Side-chain replacements in a nanobody against a DUF302 protein

The target is a DUF302 domain-containing protein from Acidiferrobacter.

Target sequence: MRRTAVMRRFLIGAAFALGTVGTCYAHNPLNAIQGPHIDLDKTIIKVPLAKGVSPKSALQAMKIEADTVNMKYVGDLQLSKQLKNMGIKSGVLTVYEFCSPPIAHLMVDADPAFAAYLPCRITMVAAGGRVWLEMLNLNMIIDGAHLKGKLRTQALRVRDDLDSILWAGAKGNW

Starting nanobody, numbered sequentially along the chain: QVQLVESGGGLVQAEGSLRLSCLVSGDVFTKYDKGWYRQAPGKQREFVARIYTSGRIIYADSVRGRFTISKDNSKKTLYLQMGSLQPEDTAVYYCRLNQEVDYWGQGTQVTVSS

Predicted structure:
Amino acid sequence: MRRTAVMRRFLIGAAFALGTVGTCYAHNPLNAIQGPHIDLDKTIIKVPLAKGVSPKSALQAMKIEADTVNMKYVGDLQLSKQLKNMGIKSGVLTVYEFCSPPIAHLMVDADPAFAAYLPCRITMVAAGGRVWLEMLNLNMIIDGAHLKGKLRTQALRVRDDLDSILWAGAKGNW
Amino acid sequence: QVQLVESGGGLVQAEGSLRLSCLVSGDVFTKYDKGWYRQAPGKQREFVARIYTSGRIIYADSVRGRFTISKDNSKKTLYLQMGSLQPEDTAVYYCRLNQEVDYWGQGTQVTVSS
Repeated sequence: MRRTAVMRRFLIGAAFALGTVGTCYAHNPLNAIQGPHIDLDKTIIKVPLAKGVSPKSALQAMKIEADTVNMKYVGDLQLSKQLKNMGIKSGVLTVYEFCSPPIAHLMVDADPAFAAYLPCRITMVAAGGRVWLEMLNLNMIIDGAHLKGKLRTQALRVRDDLDSILWAGAKGNW
Repeated sequence: QVQLVESGGGLVQAEGSLRLSCLVSGDVFTKYDKGWYRQAPGKQREFVARIYTSGRIIYADSVRGRFTISKDNSKKTLYLQMGSLQPEDTAVYYCRLNQEVDYWGQGTQVTVSS
């Protein structure tokens, strides 16, 4: 039976209800929460690698451009290697992590919720016979959280920097 | 047709100044990030300065404080004001419009004598 916010009650009056053992209903809010409808394609920015650009060349270009825009390449998560070790066939699937520590600090100081979006990521993924670079559409966060003033300015800088890194990777140049 | 034409290069004494210009033909000037790169003989091309469509500006460390990038949208012209020039700044300077597509100029020579 789907639960209401109302508990079923056959409870006795206050002093007389001492015997209603443990009928405190635990409500699982995750079961009651409906996530928003989203169009996945609008939540990301994606571009394919240009013809002749290898994953290795794309990564090199991203690292060089990240240095140019003062974004740190902090590491990667090679999920396709993990899938291969499990015996699962996979094309390339690698998460590349970039960070501006001063801006990340500013964002988290303003609202700790931003920590859940860190680090900024560009993911290389094989799909539809092509290799793609993808990242979050940061305008969703910037506009959706109604960022203003200095916080908005710094978020837009990260967006522009990640966009430059994305395109450098996709074109294999910087 | 998009063309980028650099001008303003030449020979200058150390500590001198030059102003480079890049005239952009076609209806693309405001749509792309704009920048300057340089290449010295026998070396790889390197980044010098960029102005994003948002107006944000970045510089290579080697030129920060000495060079100033600017633009004039009505003239479709990108500028690089170079001050305190050193022999190490000797190179061919290229302007670039980039993002999805790359447009490059032919380059203008800057030579800084000691």

All structures and binding effects described here are computed, and only experiments could confirm them.

Step 1. The starting nanobody, as the working design, receives S54->A + E100->P. In CDR2, S54 grazes target D160, while E100 in CDR3 rests against target W167. The pair is computed to be strongly unfavorable and is dropped. No reliable binding pose emerges. Alanine removes a hydroxyl and proline restricts the loop backbone, so either could be responsible.

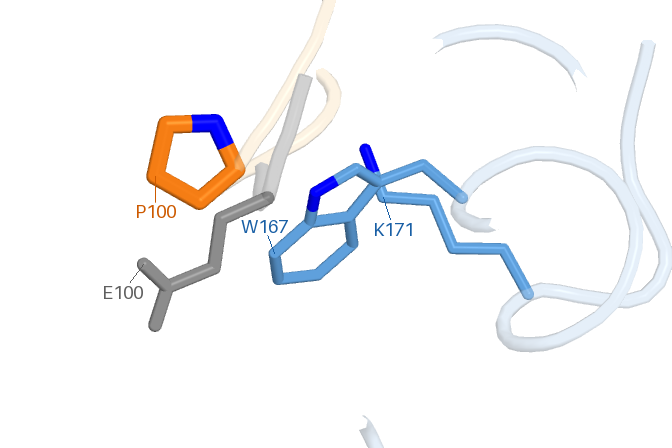
E100->P beside target W167 and K171, with the old side chain gray, the new one orange and target residues blue. Dashes in these pictures mark polar contacts in a single prediction; only those that persist from model to model count as bonds in the text.

Step 2. R96->D + D102->T alters two CDR3 residues that hydrogen-bond to target N173. R96 lies near the like charge of target K171, whereas D102 packs against that lysine and forms a salt bridge with it. The result is a predicted loss, and both are discarded. The model cannot place the variant with confidence. An acid at 96 might seem to suit K171, but shortening the arginine and removing the charge at 102 probably disrupt the existing polar network.

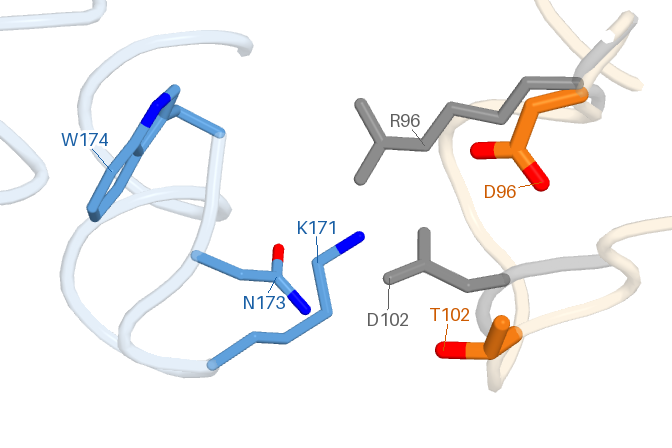
R96->D + D102->T overlaid on the working design's pose, with target K171, N173 and W174.

Step 3. I58->L + D102->E changes a CDR2 residue that brushes target T68 and V69, along with the aspartate that binds target K171 and N173. This is predicted to be harmful and is not kept. The binding geometry becomes uncertain. Both replacements preserve chemical character, which suggests that shape or reach matters at one or both positions.

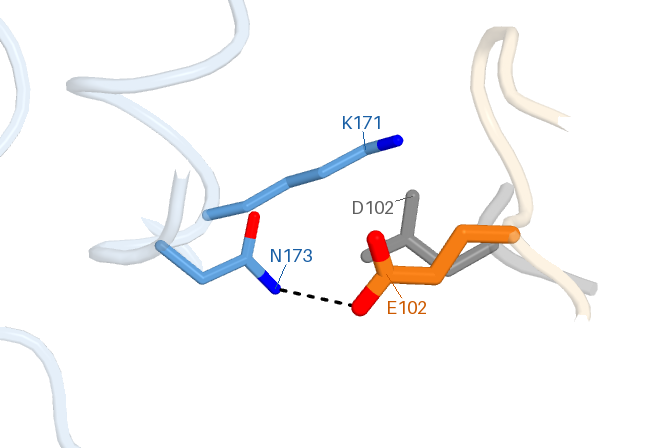
D102->E with target K171 and N173.

Step 4. S54->I is made alone, at the serine in light contact with target D160. A large predicted loss follows, so serine stays. No dependable pose is found. A bulky, branched hydrocarbon is plausibly a poor neighbor for a carboxylate, which favors water or hydrogen-bond donors.

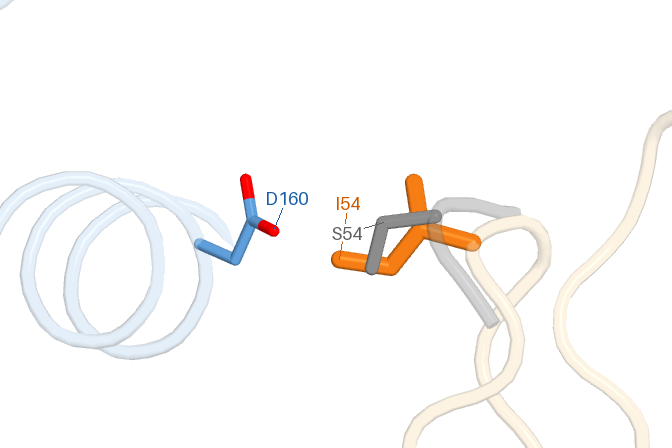
S54->I with target D160.

Step 5. The replacements are D33->L + R56->K + D102->Y. D33 in CDR1 has no lasting target contact. R56 in CDR2 forms a salt bridge with target D161 and lies against the similarly charged target R157, while D102 pairs with target K171 and N173. The set is computed to be highly unfavorable and is rejected. With no trustworthy pose, the cause stays open, although tyrosine cannot supply the salt bridge at 102.

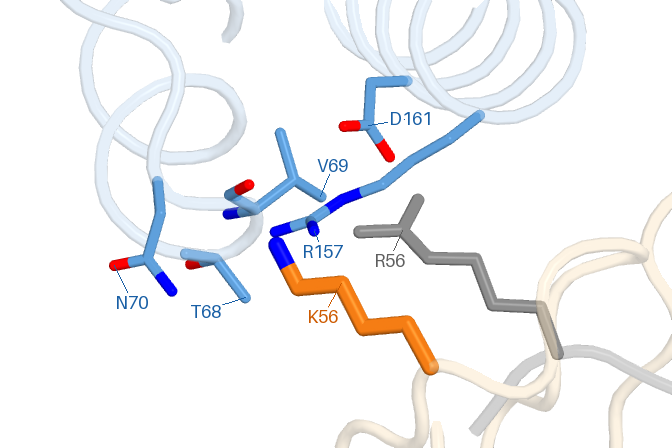
R56->K with target T68, V69, N70, R157 and D161.

Step 6. I58->Y puts an aromatic ring in place of the isoleucine that skims target T68 and V69. It is predicted to be very harmful, and the starting sequence remains the working design. The complex has no well-defined arrangement. The larger side chain may not fit among its present neighbors.

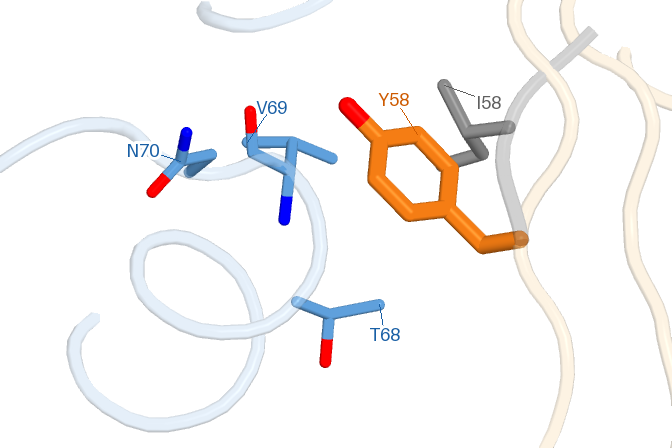
I58->Y with target T68, V69 and N70.

Step 7. R50->T + S54->G + R56->N changes three CDR2 residues. R50 and R56 form salt bridges with target E65 and D161, respectively, and S54 sits at the edge of target D160. The predicted loss is large, and none is retained. The nanobody cannot be positioned reliably. Removing two positive charges that face acidic residues is a likely cause, though the glycine may contribute.

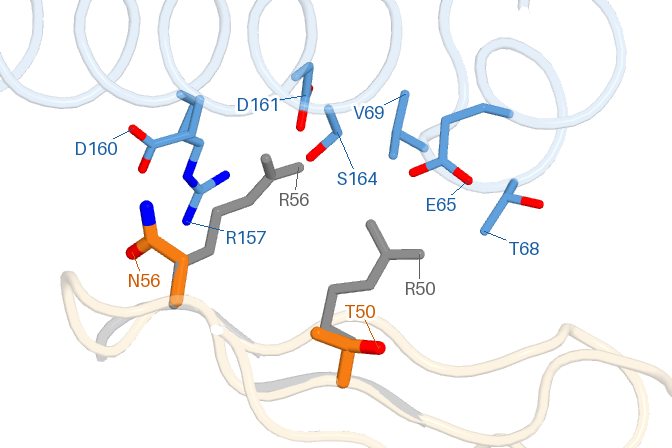
R50->T and R56->N overlaid on the working design's pose, with target residues including E65, R157 and D161.

Step 8. S54->T + Q99->N replaces the serine beside target D160 and a CDR3 glutamine that packs against target W167 and bonds through its backbone to target K171. The pair is predicted to be harmless, but brings no clear benefit and is left out. T54 still grazes D160, and N99 keeps the backbone bond while losing W167. Binder Y52 also loses its packing against D160. Tolerance of threonine, unlike isoleucine, suggests that a small hydroxyl-bearing residue suits position 54.

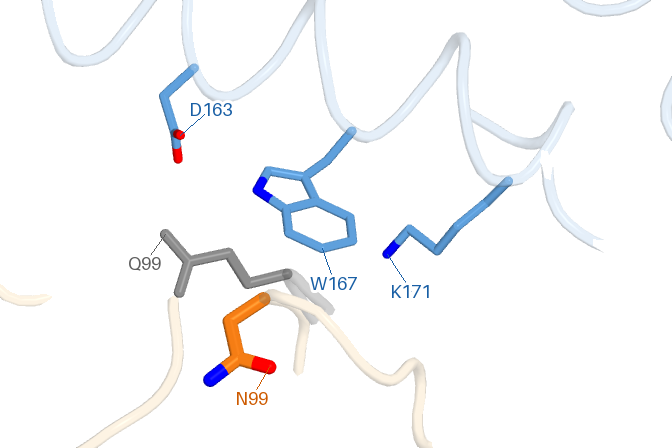
Q99->N with target D163, W167 and K171.

Step 9. R56->H + N98->F replaces the arginine between target R157 and D161 and a CDR3 asparagine in marginal contact with target K171. The outcome is a predicted gain, and this variant becomes the working design. H56 gives up the salt bridge but packs against R157 and hydrogen-bonds to it, while binder Y52 gains a hydrogen bond to D161. F98 only brushes K171. A mostly neutral histidine may relieve repulsion from R157, although its effect is not separated from that of F98.

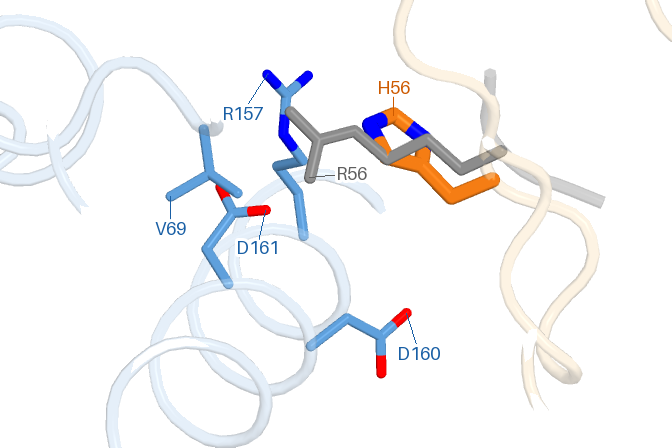
R56->H with target V69, R157, D160 and D161.

Step 10. In Y52->F + H56->R + Q99->L, the outgoing Y52 contacts target D160 and D161, and H56 contacts target R157. Q99 now hydrogen-bonds to target S164, besides touching W167 and K171. The computed effect is neutral, so the working design stands. F52 keeps its packing on D160 but loses the bond to D161, and R56 recovers both its salt bridge and its repulsive neighbor. L99 packs against target D163, S164 and W167, while binder E100 takes over the backbone bond to K171. Gains and losses may cancel.

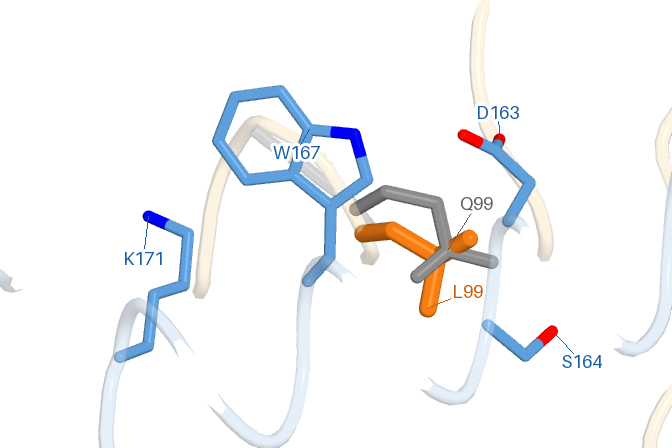
Q99->L with target D163, S164, W167 and K171.

Step 11. R50->A + S54->R + D102->K alters three polar contacts: R50 with target E65 and S164, S54 with target D160 (now a hydrogen bond), and D102 with target N173. The combination is computed to be strongly unfavorable and is set aside. No credible pose results. Arginine could in principle pair with D160, but alanine abandons E65 and lysine brings positive charge near target K171, and any of the three could be at fault.

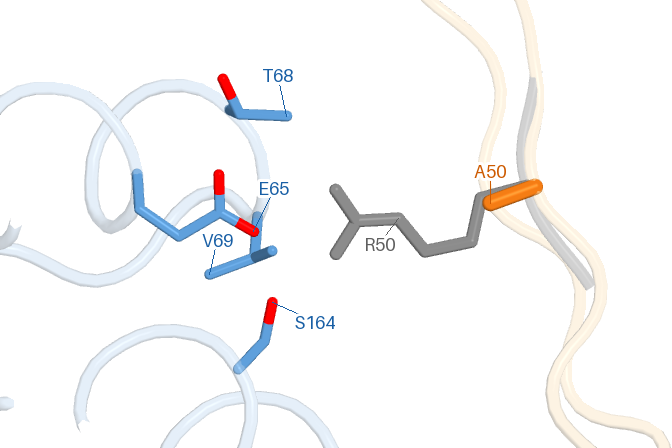
R50->A overlaid on the working design's pose, with target E65, T68, V69 and S164.

Step 12. Y52->F + Q99->G + E100->R changes the tyrosine against target D160 and D161, the glutamine against target S164, W167 and K171, and the glutamate on W167. The set is predicted to be helpful and is carried forward. F52 still packs on D160, G99 keeps only the backbone bond to K171, and R100 lies against W167. Binder I58 settles more closely on target T68. Arginine may offer the tryptophan a cation–π interaction, and glycine may let the loop relax, but neither is tested alone.

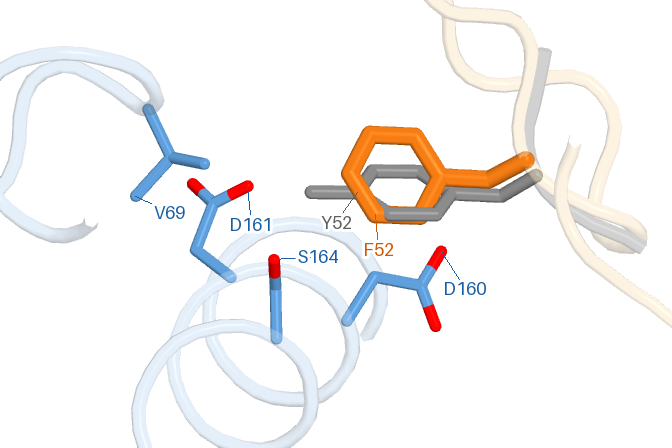
Y52->F with target V69, D160, D161 and S164.

Step 13. I58->Y is applied to the current working design, where the isoleucine packs against target T68 and V69. It is computed to be favorable and is adopted. Y58 hydrogen-bonds to target D161 and the backbone of V69, and packs against both and N70. Binder F52 gains contact with target V69 and S164, while S54 loses its bond to D160. The same replacement brings a large predicted loss in step 6, so context matters. Plausibly, the intervening R56->H and Y52->F leave room and free D161 for the new hydroxyl.

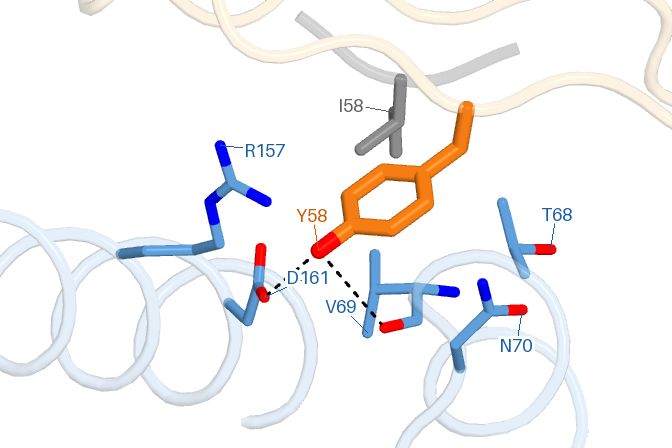
I58->Y with target T68, V69, N70, R157 and D161.

Step 14. R50->Y + R96->Y replaces two arginines. R50 forms the salt bridge with target E65, and R96, still close to target K171, hydrogen-bonds to N173 and the backbone of W174. This gives a large predicted loss, and both arginines stay. The pose is no longer well determined. Rigid, neutral rings probably cannot reproduce the charge and multiple hydrogen bonds that arginine offers.

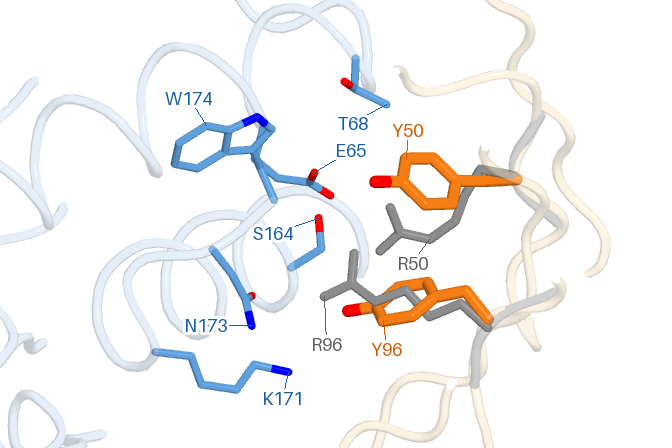
R50->Y + R96->Y overlaid on the working design's pose, with target residues including E65, N173 and W174.

Step 15. Y32->L + D33->N + F98->Q changes two CDR1 residues and one in CDR3, none in steady contact with the target. A predicted gain results, and all three are kept. L32 and N33 make no lasting contact either, and Q98 just grazes target W174. The contacts do not explain the gain, which may come from loop conformation.

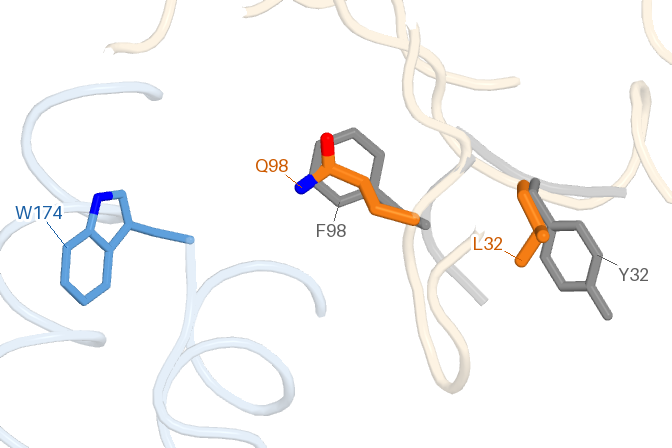
F98->Q and Y32->L with target W174.

The design from step 15 is the best overall, with a confidently modelled interface and a large predicted gain over the start. It carries Y32->L + D33->N + Y52->F + R56->H + I58->Y + N98->Q + Q99->G + E100->R.

Final sequence: QVQLVESGGGLVQAEGSLRLSCLVSGDVFTKLNKGWYRQAPGKQREFVARIFTSGHIYYADSVRGRFTISKDNSKKTLYLQMGSLQPEDTAVYYCRLQGRVDYWGQGTQVTVSS

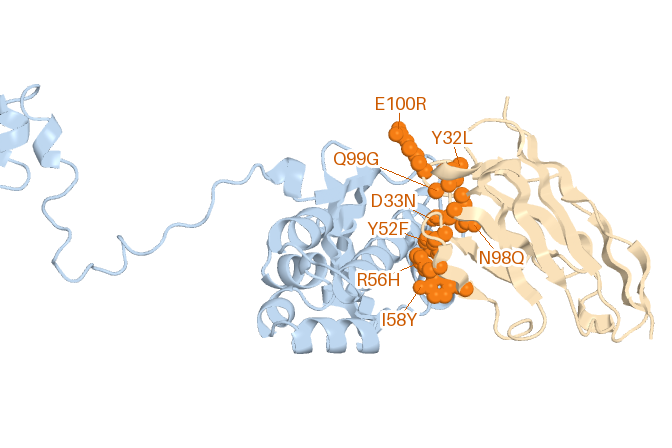
The final complex, with the target pale blue, the binder pale orange and side chains that differ from the start as orange spheres.

Against the target's helices, the predictions favor a positive R50 facing target E65 and aromatic CDR2 side chains. F52 covers target V69, D160, D161 and S164, and H56 lies on R157 and now hydrogen-bonds to D161. Y58 links V69 and D161, but is favored only once other positions have changed. Position 54 appears to suit serine or threonine.

Toward the target's C-terminus, the predictions favor R96 and D102 as polar partners for N173, with D102 also pairing with K171. Position 99 can contribute through its backbone alone, and R100 supplies a long side chain against target W167. In the framework, Y37 packs against and hydrogen-bonds to target W174, and F47 rests on T68, though neither is varied.

The predictions argue against isoleucine at 54 and, less directly, proline at 100. Every variant that replaces R50, R96 or D102 is predicted to lose ground, so these are best preserved, although each is only ever changed alongside other residues.